User: How does a small helical binder grip a site that mixes water-avoiding phenylalanine and proline rings with charged arginine and glutamate side chains? The target is a SnoaL-like domain-containing protein.

Target sequence: MDQDYHRILEVVTRFQLVFDQKNWDAFDELLADQLEVDYFQFRGEPLCVVSCHEYKGSRQQALSHLRLQHNLSNPLIRIEQDQAWLECNYQIYRFSENDYFHSFGRYYFTLAKQQDHWKITRICQHLTKNIGNPRIHFSEVGQY

Starting minibinder, 63 residues: GFLEIAKQIKPGEKEVADELIAELKEYKKKVSYKTFRKTADKVLKVAGEKDKESAKHIAIAFA

Computed backbone of the complex, before any changes:
Amino acid sequence: MDQDYHRILEVVTRFQLVFDQKNWDAFDELLADQLEVDYFQFRGEPLCVVSCHEYKGSRQQALSHLRLQHNLSNPLIRIEQDQAWLECNYQIYRFSENDYFHSFGRYYFTLAKQQDHWKITRICQHLTKNIGNPRIHFSEVGQY
Amino acid sequence: GFLEIAKQIKPGEKEVADELIAELKEYKKKVSYKTFRKTADKVLKVAGEKDKESAKHIAIAFA
């Protein structure tokens, strides 16, 4: 149990660090081949099932032009055999050259043990508060 | 087009912003992400000139 707890915490920790380090290919070790993304509470989007490849490409395209910091805190982990659930607070900080957009809320991760590795199979995001300018995601920064 | 719809945004009303979100979601499926982002940026500029809260609402749907 302690070994699985540490491994699950590491997977979710590394998942967040991929954004900060922009080493997008590291998602291949952390995400299942197919994953559920649930942003219904966050922005009203229906549950979506995407491949790891689609998830990676989408986040890379949307976020590569920003400076990013993702923090997680207060993790609670539940493990039942080859399944696990991790809930936590998130603090996401996103910066453009002259502006910012920050999001605070909770994440709910589902994980499955696949071939002796824990992988994320579901990500659910619940918003507490966004602050700043969400338009920074769409600025024409690619001309820098 | 999108810019004409965005010019119809009124403070305190979400109907036009919700229409834009729906139209932009379909557009996102049909074009490259770079093209989508460029269009969304222009829409958000016009929307923001009409109503800052509507522009934030639209932008968050795609953040």

Model: It has to cover nonpolar surface while leaving charged groups with partners or access to water. All structures and outcomes discussed here come from computation, not from measurement.

User: In the binder's fourth helix, Ile60 rests against target Pro134. What's the likely effect of Ile60 to Ala?

Model: Likely a large loss in binding. The variant has no reliable predicted placement on the target. Alanine's lone methyl group probably cannot cover the nonpolar surface that isoleucine reaches. The starting design remains the running best.

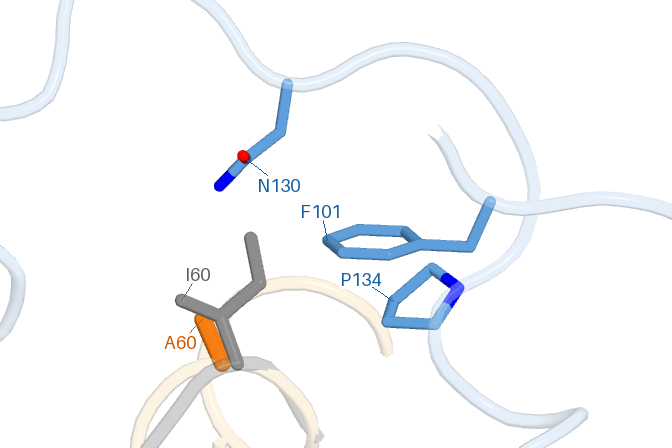
Ile60 to Ala, overlaid on the earlier pose, with the old side chain gray, the new one orange, and target Phe101, Asn130 and Pro134 blue. The close-ups each come from a single predicted structure, whose polar contacts are dashed; the text counts only contacts that most of the models share.

User: Binder Phe62, in the same helix, touches target Phe138. Could you check whether Phe62 to Leu gives the target a stronger partner than the running best?

Model: Yes, a stronger partner is predicted, and Leu62 is carried forward. It still touches Phe138, but the binder shifts: its Lys25, Phe36 and Asp41 gain contacts with target Glu45, Phe138 and Ser139, respectively. A less bulky hydrophobic side chain may let the helices settle more favorably.

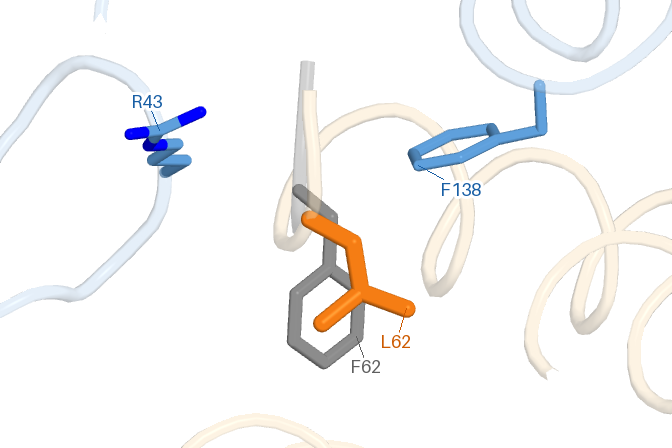
Phe62 to Leu, with target Arg43 and Phe138.

User: Tyr33, in the binder's third helix, lies against target Gln61 and Ala62. Should Tyr33 to Thr be considered a gain-of-binding variant?

Model: No, it is predicted to lose binding heavily, and no dependable bound arrangement emerges. Threonine retains a hydroxyl but probably lacks the reach and broad face of the ring. Tyr33 stays.

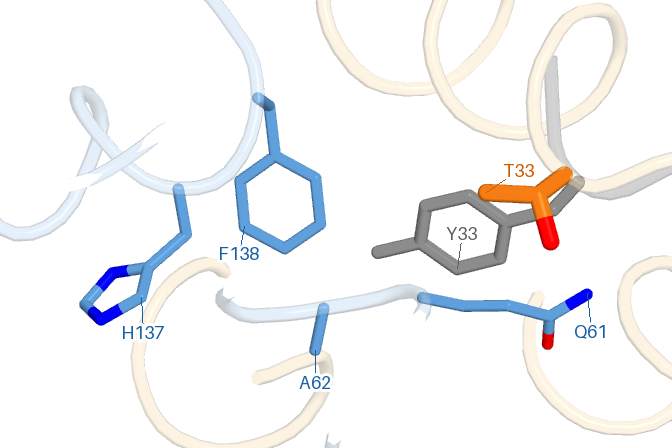
Tyr33 to Thr, overlaid on the earlier pose, with target Gln61 and Ala62.

User: One turn along, binder Arg37 hydrogen-bonds to target His65 and touches both it and Phe138. Can you tell me whether Arg37 to Ala damages the interface?

Model: No, it likely benefits binding, so Ala37 joins the running best. It gives up His65 but sits against target Phe138 and Val141, and binder Tyr33 now reaches Val141 too. The closer fit of a small side chain may outweigh the lost hydrogen bond.

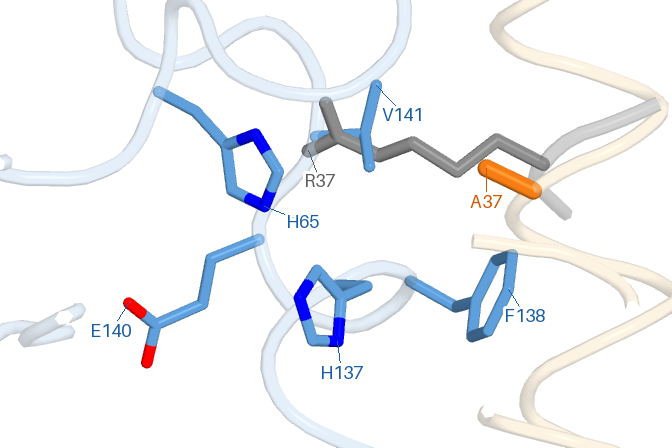
Arg37 to Ala, with target His65, Phe138 and Val141.

User: Binder Tyr33 now touches target Gln61, Ala62 and Val141. What outcome would you anticipate from Tyr33 to Arg?

Model: A steep decline in predicted binding, with no trustworthy placement of the binder. Arginine is long, but its flexible, charged side chain seems a poor replacement for an aromatic ring here.

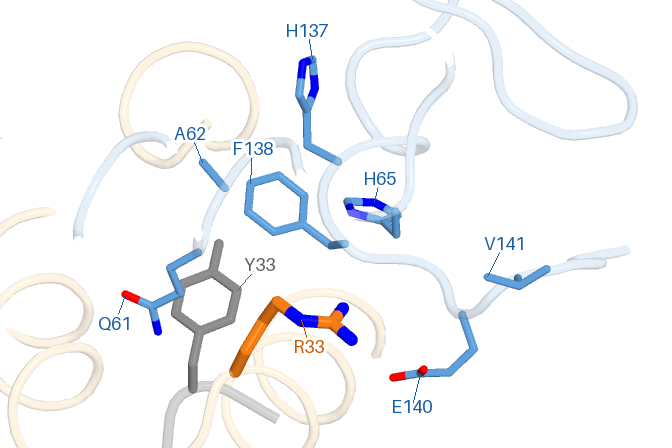
Tyr33 to Arg, with target Gln61, Ala62 and Val141.

User: Lys25, in the binder's second helix, forms a salt bridge with target Glu45. How does Lys25 to Asp stack up against the running best?

Model: Far behind it in predicted binding, and the binder's position becomes uncertain. Reversing the charge probably turns an attraction to Glu45 into repulsion, so Lys25 is kept.

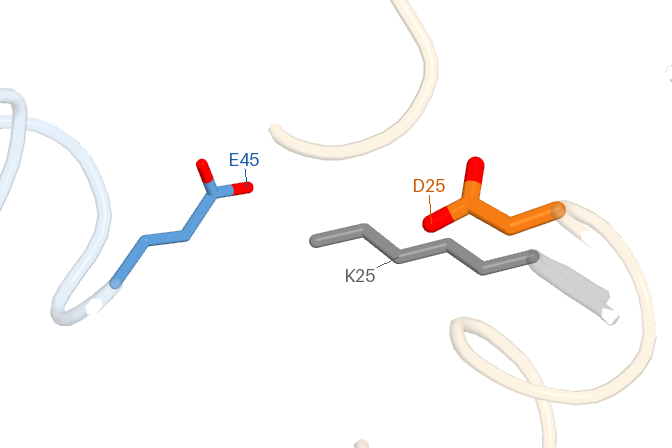
Lys25 to Asp, with target Glu45.

User: Asp41, in the binder's third helix, makes a salt bridge with target Arg135 and touches Phe138 and Ser139. What's the likely effect of Asp41 to Tyr?

Model: Likely a large loss in binding, with no convincing model of the complex. Tyrosine removes the charge that pairs with Arg135, and its bulk may also crowd the site.

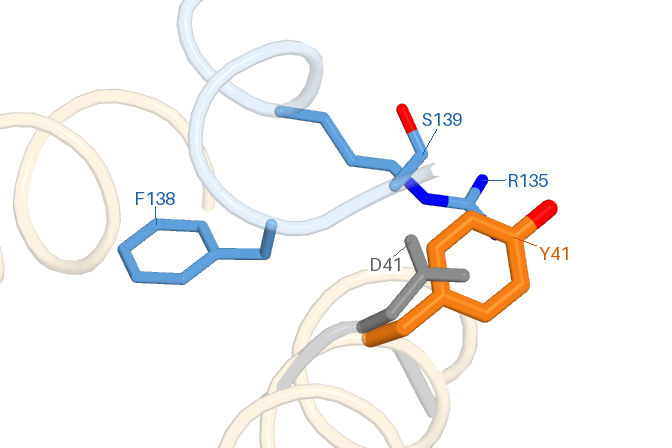
Asp41 to Tyr, overlaid on the earlier pose, with target Arg135, Phe138 and Ser139.

User: In the running best, binder Ile60 touches target Phe42, Phe101 and Pro134, and its backbone hydrogen-bonds to Arg43. Does Ile60 to Leu give the target a stronger partner?

Model: No, a weaker one is predicted. Leucine keeps the hydrogen bond and the contacts with Phe101 and Pro134, but loses Phe42. The two side chains are isomers, so isoleucine's branching pattern probably fits this patch better.

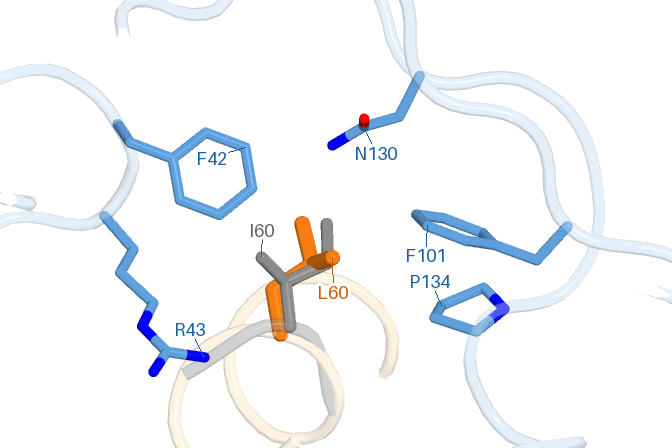
Ile60 to Leu, with target Phe42, Arg43, Phe101 and Pro134.

User: Lys56, in the binder's fourth helix, also touches target Pro134. Should Lys56 to Asp count as a gain-of-binding variant?

Model: Yes, it is predicted to gain binding, and Asp56 enters the running best. It still touches Pro134, so the contacts don't explain the gain. One possibility is that a negative charge better suits the neighborhood of target Arg135.

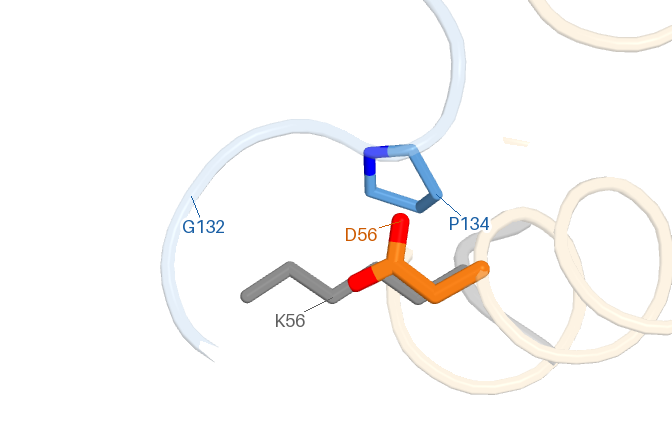
Lys56 to Asp, with target Gly132 and Pro134.

User: Binder Ala37 sits against target Phe138 and Val141. Would Ala37 to Leu damage the interface?

Model: Yes, binding likely suffers. Leucine keeps Phe138 but loses Val141, and binder Tyr33 loses target Ala62 and Val141. Phe138 also trades its contact with binder Asp41 for one with Ala59. The extra bulk may hold the third helix away, so Ala37 stays.

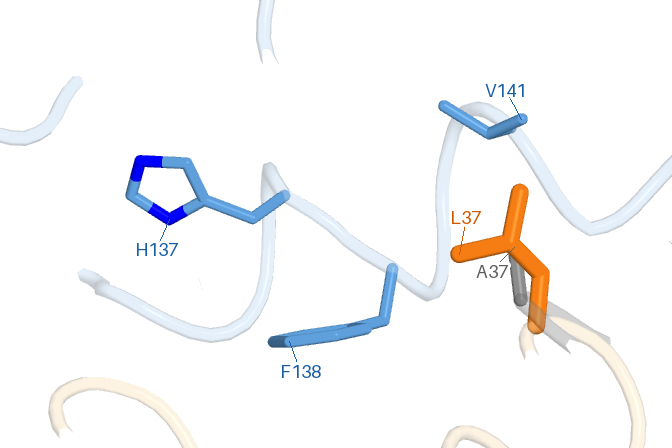
Ala37 to Leu, with target His137, Phe138 and Val141.

User: Binder Asp41 still pairs with target Arg135 and touches Phe138 and Ser139. What would you anticipate from a trial of Asp41 to His?

Model: A decline in predicted binding. Histidine hydrogen-bonds to the backbone of target Phe138 and touches Glu140, while binder Ala59 meets Arg135. These contacts apparently cannot repay the missing salt bridge and the lost packing against target Ala62 and Val141.

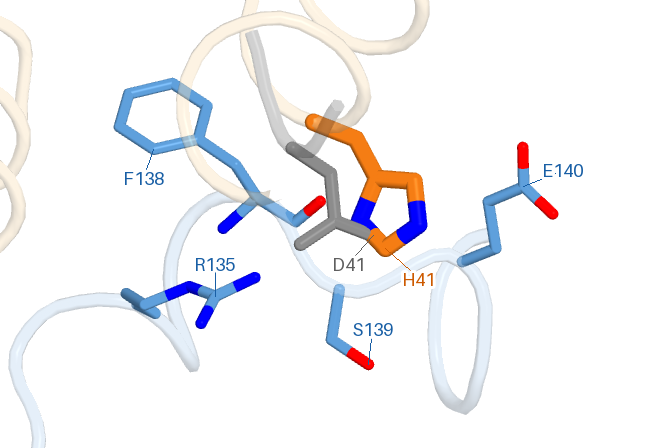
Asp41 to His, with target Arg135, Phe138 and Glu140.

User: Returning to binder Tyr33, which spans target Gln61, Ala62 and Val141, how does Tyr33 to Ile compare with the running best?

Model: Far behind it in modelled binding. Isoleucine reaches only Gln61, which suggests that being hydrophobic is not enough without the ring's span.

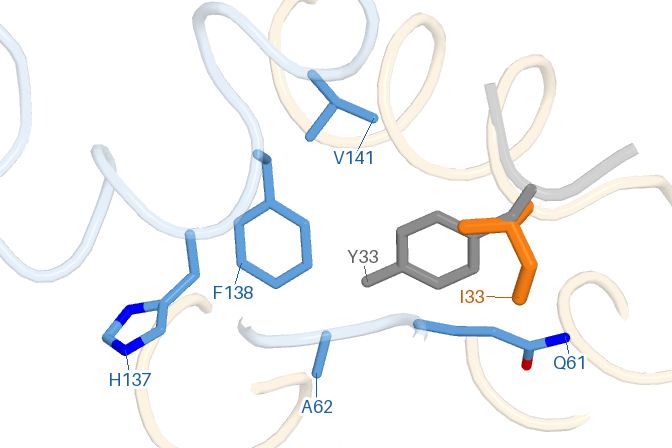
Tyr33 to Ile, with target Gln61, Ala62 and Val141.

User: What's the likely effect of binder Tyr33 to Leu, starting from those same contacts?

Model: Likely a large loss in binding. Leucine also holds only target Gln61, and binder Asp41 loses target Ser139. Moving the branch point does not appear to make up for the missing ring.

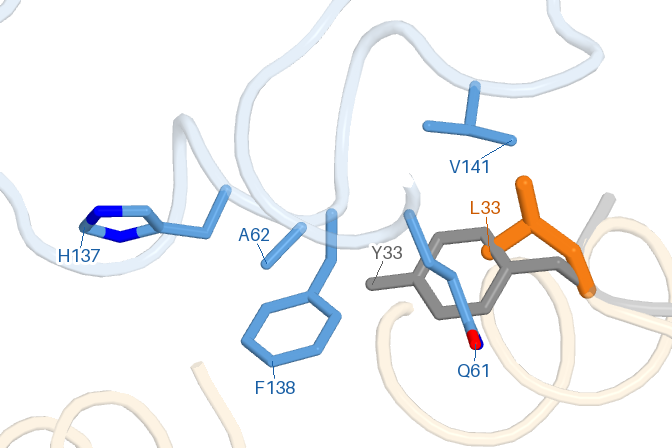
Tyr33 to Leu, with target Gln61, Ala62 and Val141.

User: Could you check whether binder Tyr33 to Asn, replacing the ring against that same patch with an amide, gives the target a stronger partner?

Model: No, a much weaker one is expected. Asparagine touches target Gln61 and hydrogen-bonds to the backbone of Gly57, but binder Ala37 and Asp41 lose target Val141 and Ser139, respectively. The new polar bond seems worth less than the ring's packing, and Tyr33 remains.

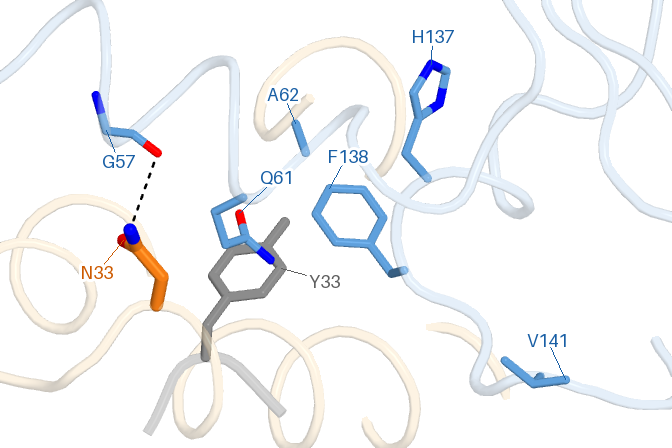
Tyr33 to Asn, with target Gly57, Gln61 and Val141.

User: Binder Ala37 presents its methyl group to target Phe138 and Val141. Should Ala37 to Asp be considered a gain-of-binding variant?

Model: No, it is predicted to lose binding. Aspartate keeps Phe138 but lies near target Glu140, which probably repels it. Contacts with target Ala62, Ser139 and Val141 are lost, although the backbone of binder Ala63 gains a hydrogen bond to target Arg43.

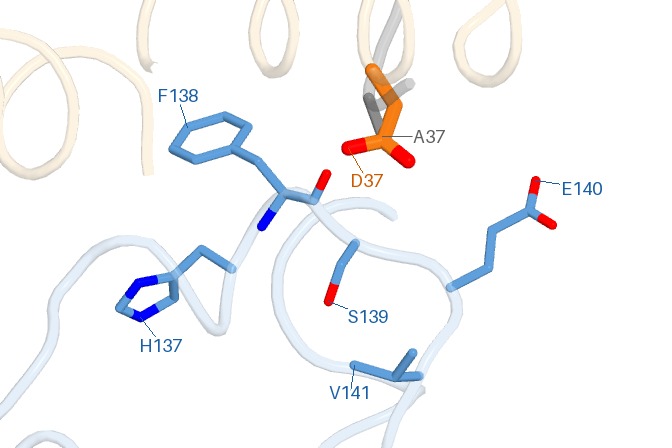
Ala37 to Asp, with target Phe138, Glu140 and Val141.

User: Ala63, at the binder's C-terminus, touches target His137 and hydrogen-bonds through its backbone to target Arg59. Can you tell me whether Ala63 to Gly damages the interface?

Model: Yes, binding likely suffers badly. Glycine's backbone bonds to both target Arg43 and Arg59, but the His137 contact disappears, and binder Ile60 loses target Phe42. Alanine's methyl group may both fill space and steady the chain end.

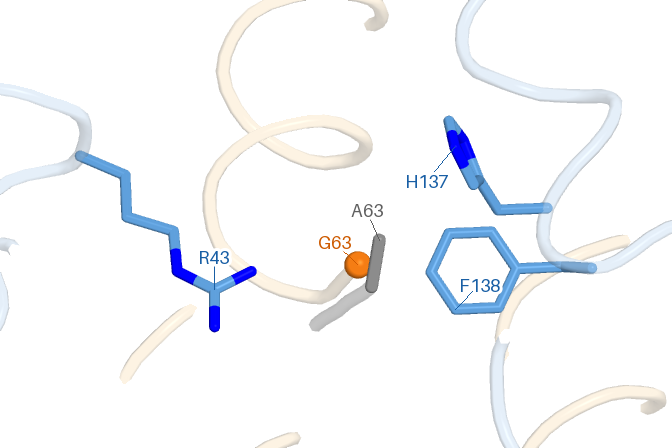
Ala63 to Gly, with target Arg43, His137 and Phe138.

User: Binder Leu62 rests on target Phe138. What outcome would you anticipate from Leu62 to Val?

Model: A sharp decline in predicted binding. Valine still touches Phe138, so the contacts leave this unexplained. It is shorter than leucine and less favorable in helices, and either property could matter.

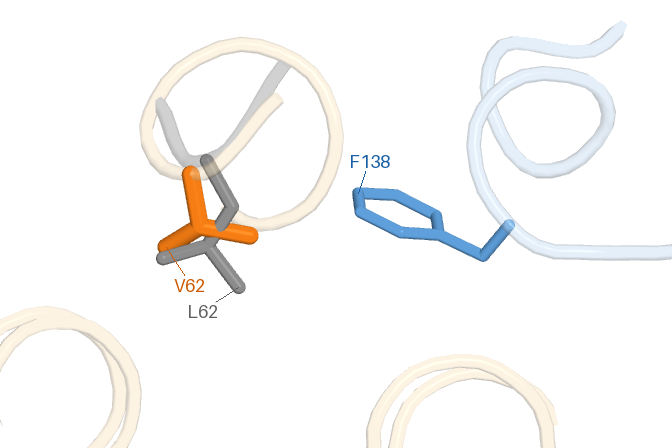
Leu62 to Val, with target Phe138.

User: Binder Asp41 has its salt bridge to target Arg135, alongside contacts with Phe138 and Ser139. How does Asp41 to Lys stack up against the running best?

Model: Behind it in predicted binding. Lysine keeps only Phe138, and binder Tyr33 loses target Ala62. Arg135 instead pairs with binder Asp56 and touches binder Ala55 and Ala59, which may only partly compensate for the original salt bridge.

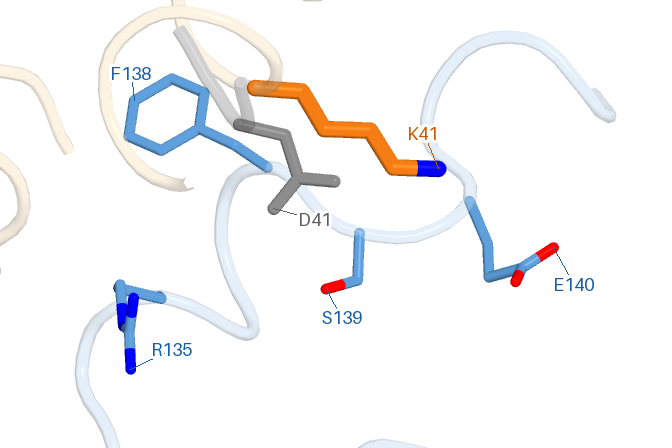
Asp41 to Lys, with target Arg135, Phe138 and Ser139.

User: Which design comes out best overall?

Model: The one with the substitutions Phe62 to Leu, Arg37 to Ala and Lys56 to Asp. Its predicted binding is far better than that of the starting design, and its interface is modelled with confidence.

Final sequence: GFLEIAKQIKPGEKEVADELIAELKEYKKKVSYKTFAKTADKVLKVAGEKDKESADHIAIALA

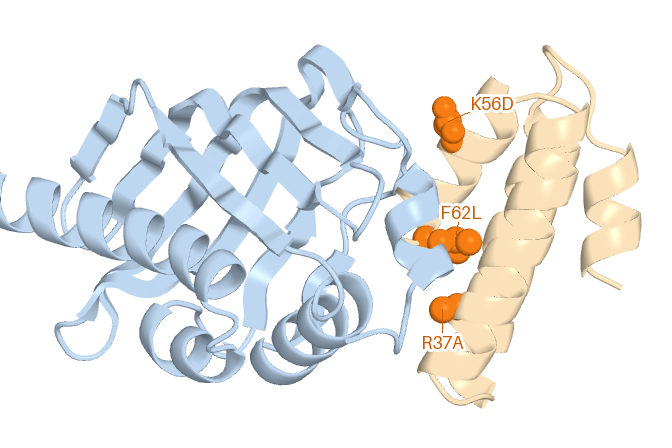
The whole final complex, with the target pale blue, the binder pale orange, and binder Ala37, Asp56 and Leu62 as orange spheres.

User: What does this target want from a binder?

Model: The predictions favor closely fitted nonpolar packing, supported by salt bridges. Target Phe138 is surrounded by binder Phe36, Ala37, Ala40, Asp41, Leu44 and Leu62. Among the residues tried, position 37 does best with small alanine, and position 62 with leucine rather than phenylalanine or valine. Binder Ile60 suits the patch of target Phe42, Phe101 and Pro134, while binder Ala63 supplies a methyl group to target His137. Binder Tyr33 spans target Gln61, Ala62 and Val141, and every replacement falls far behind, though none of them is aromatic.

For charge, the predictions favor binder Lys25 opposite target Glu45, binder Asp41 opposite target Arg135 and, for less clear reasons, aspartate over lysine at binder position 56. They argue against breaking either salt bridge, adding bulk or negative charge at position 37, or trimming the side chains at positions 33, 60 and 63. In these trials, a new hydrogen bond does not make up for lost packing.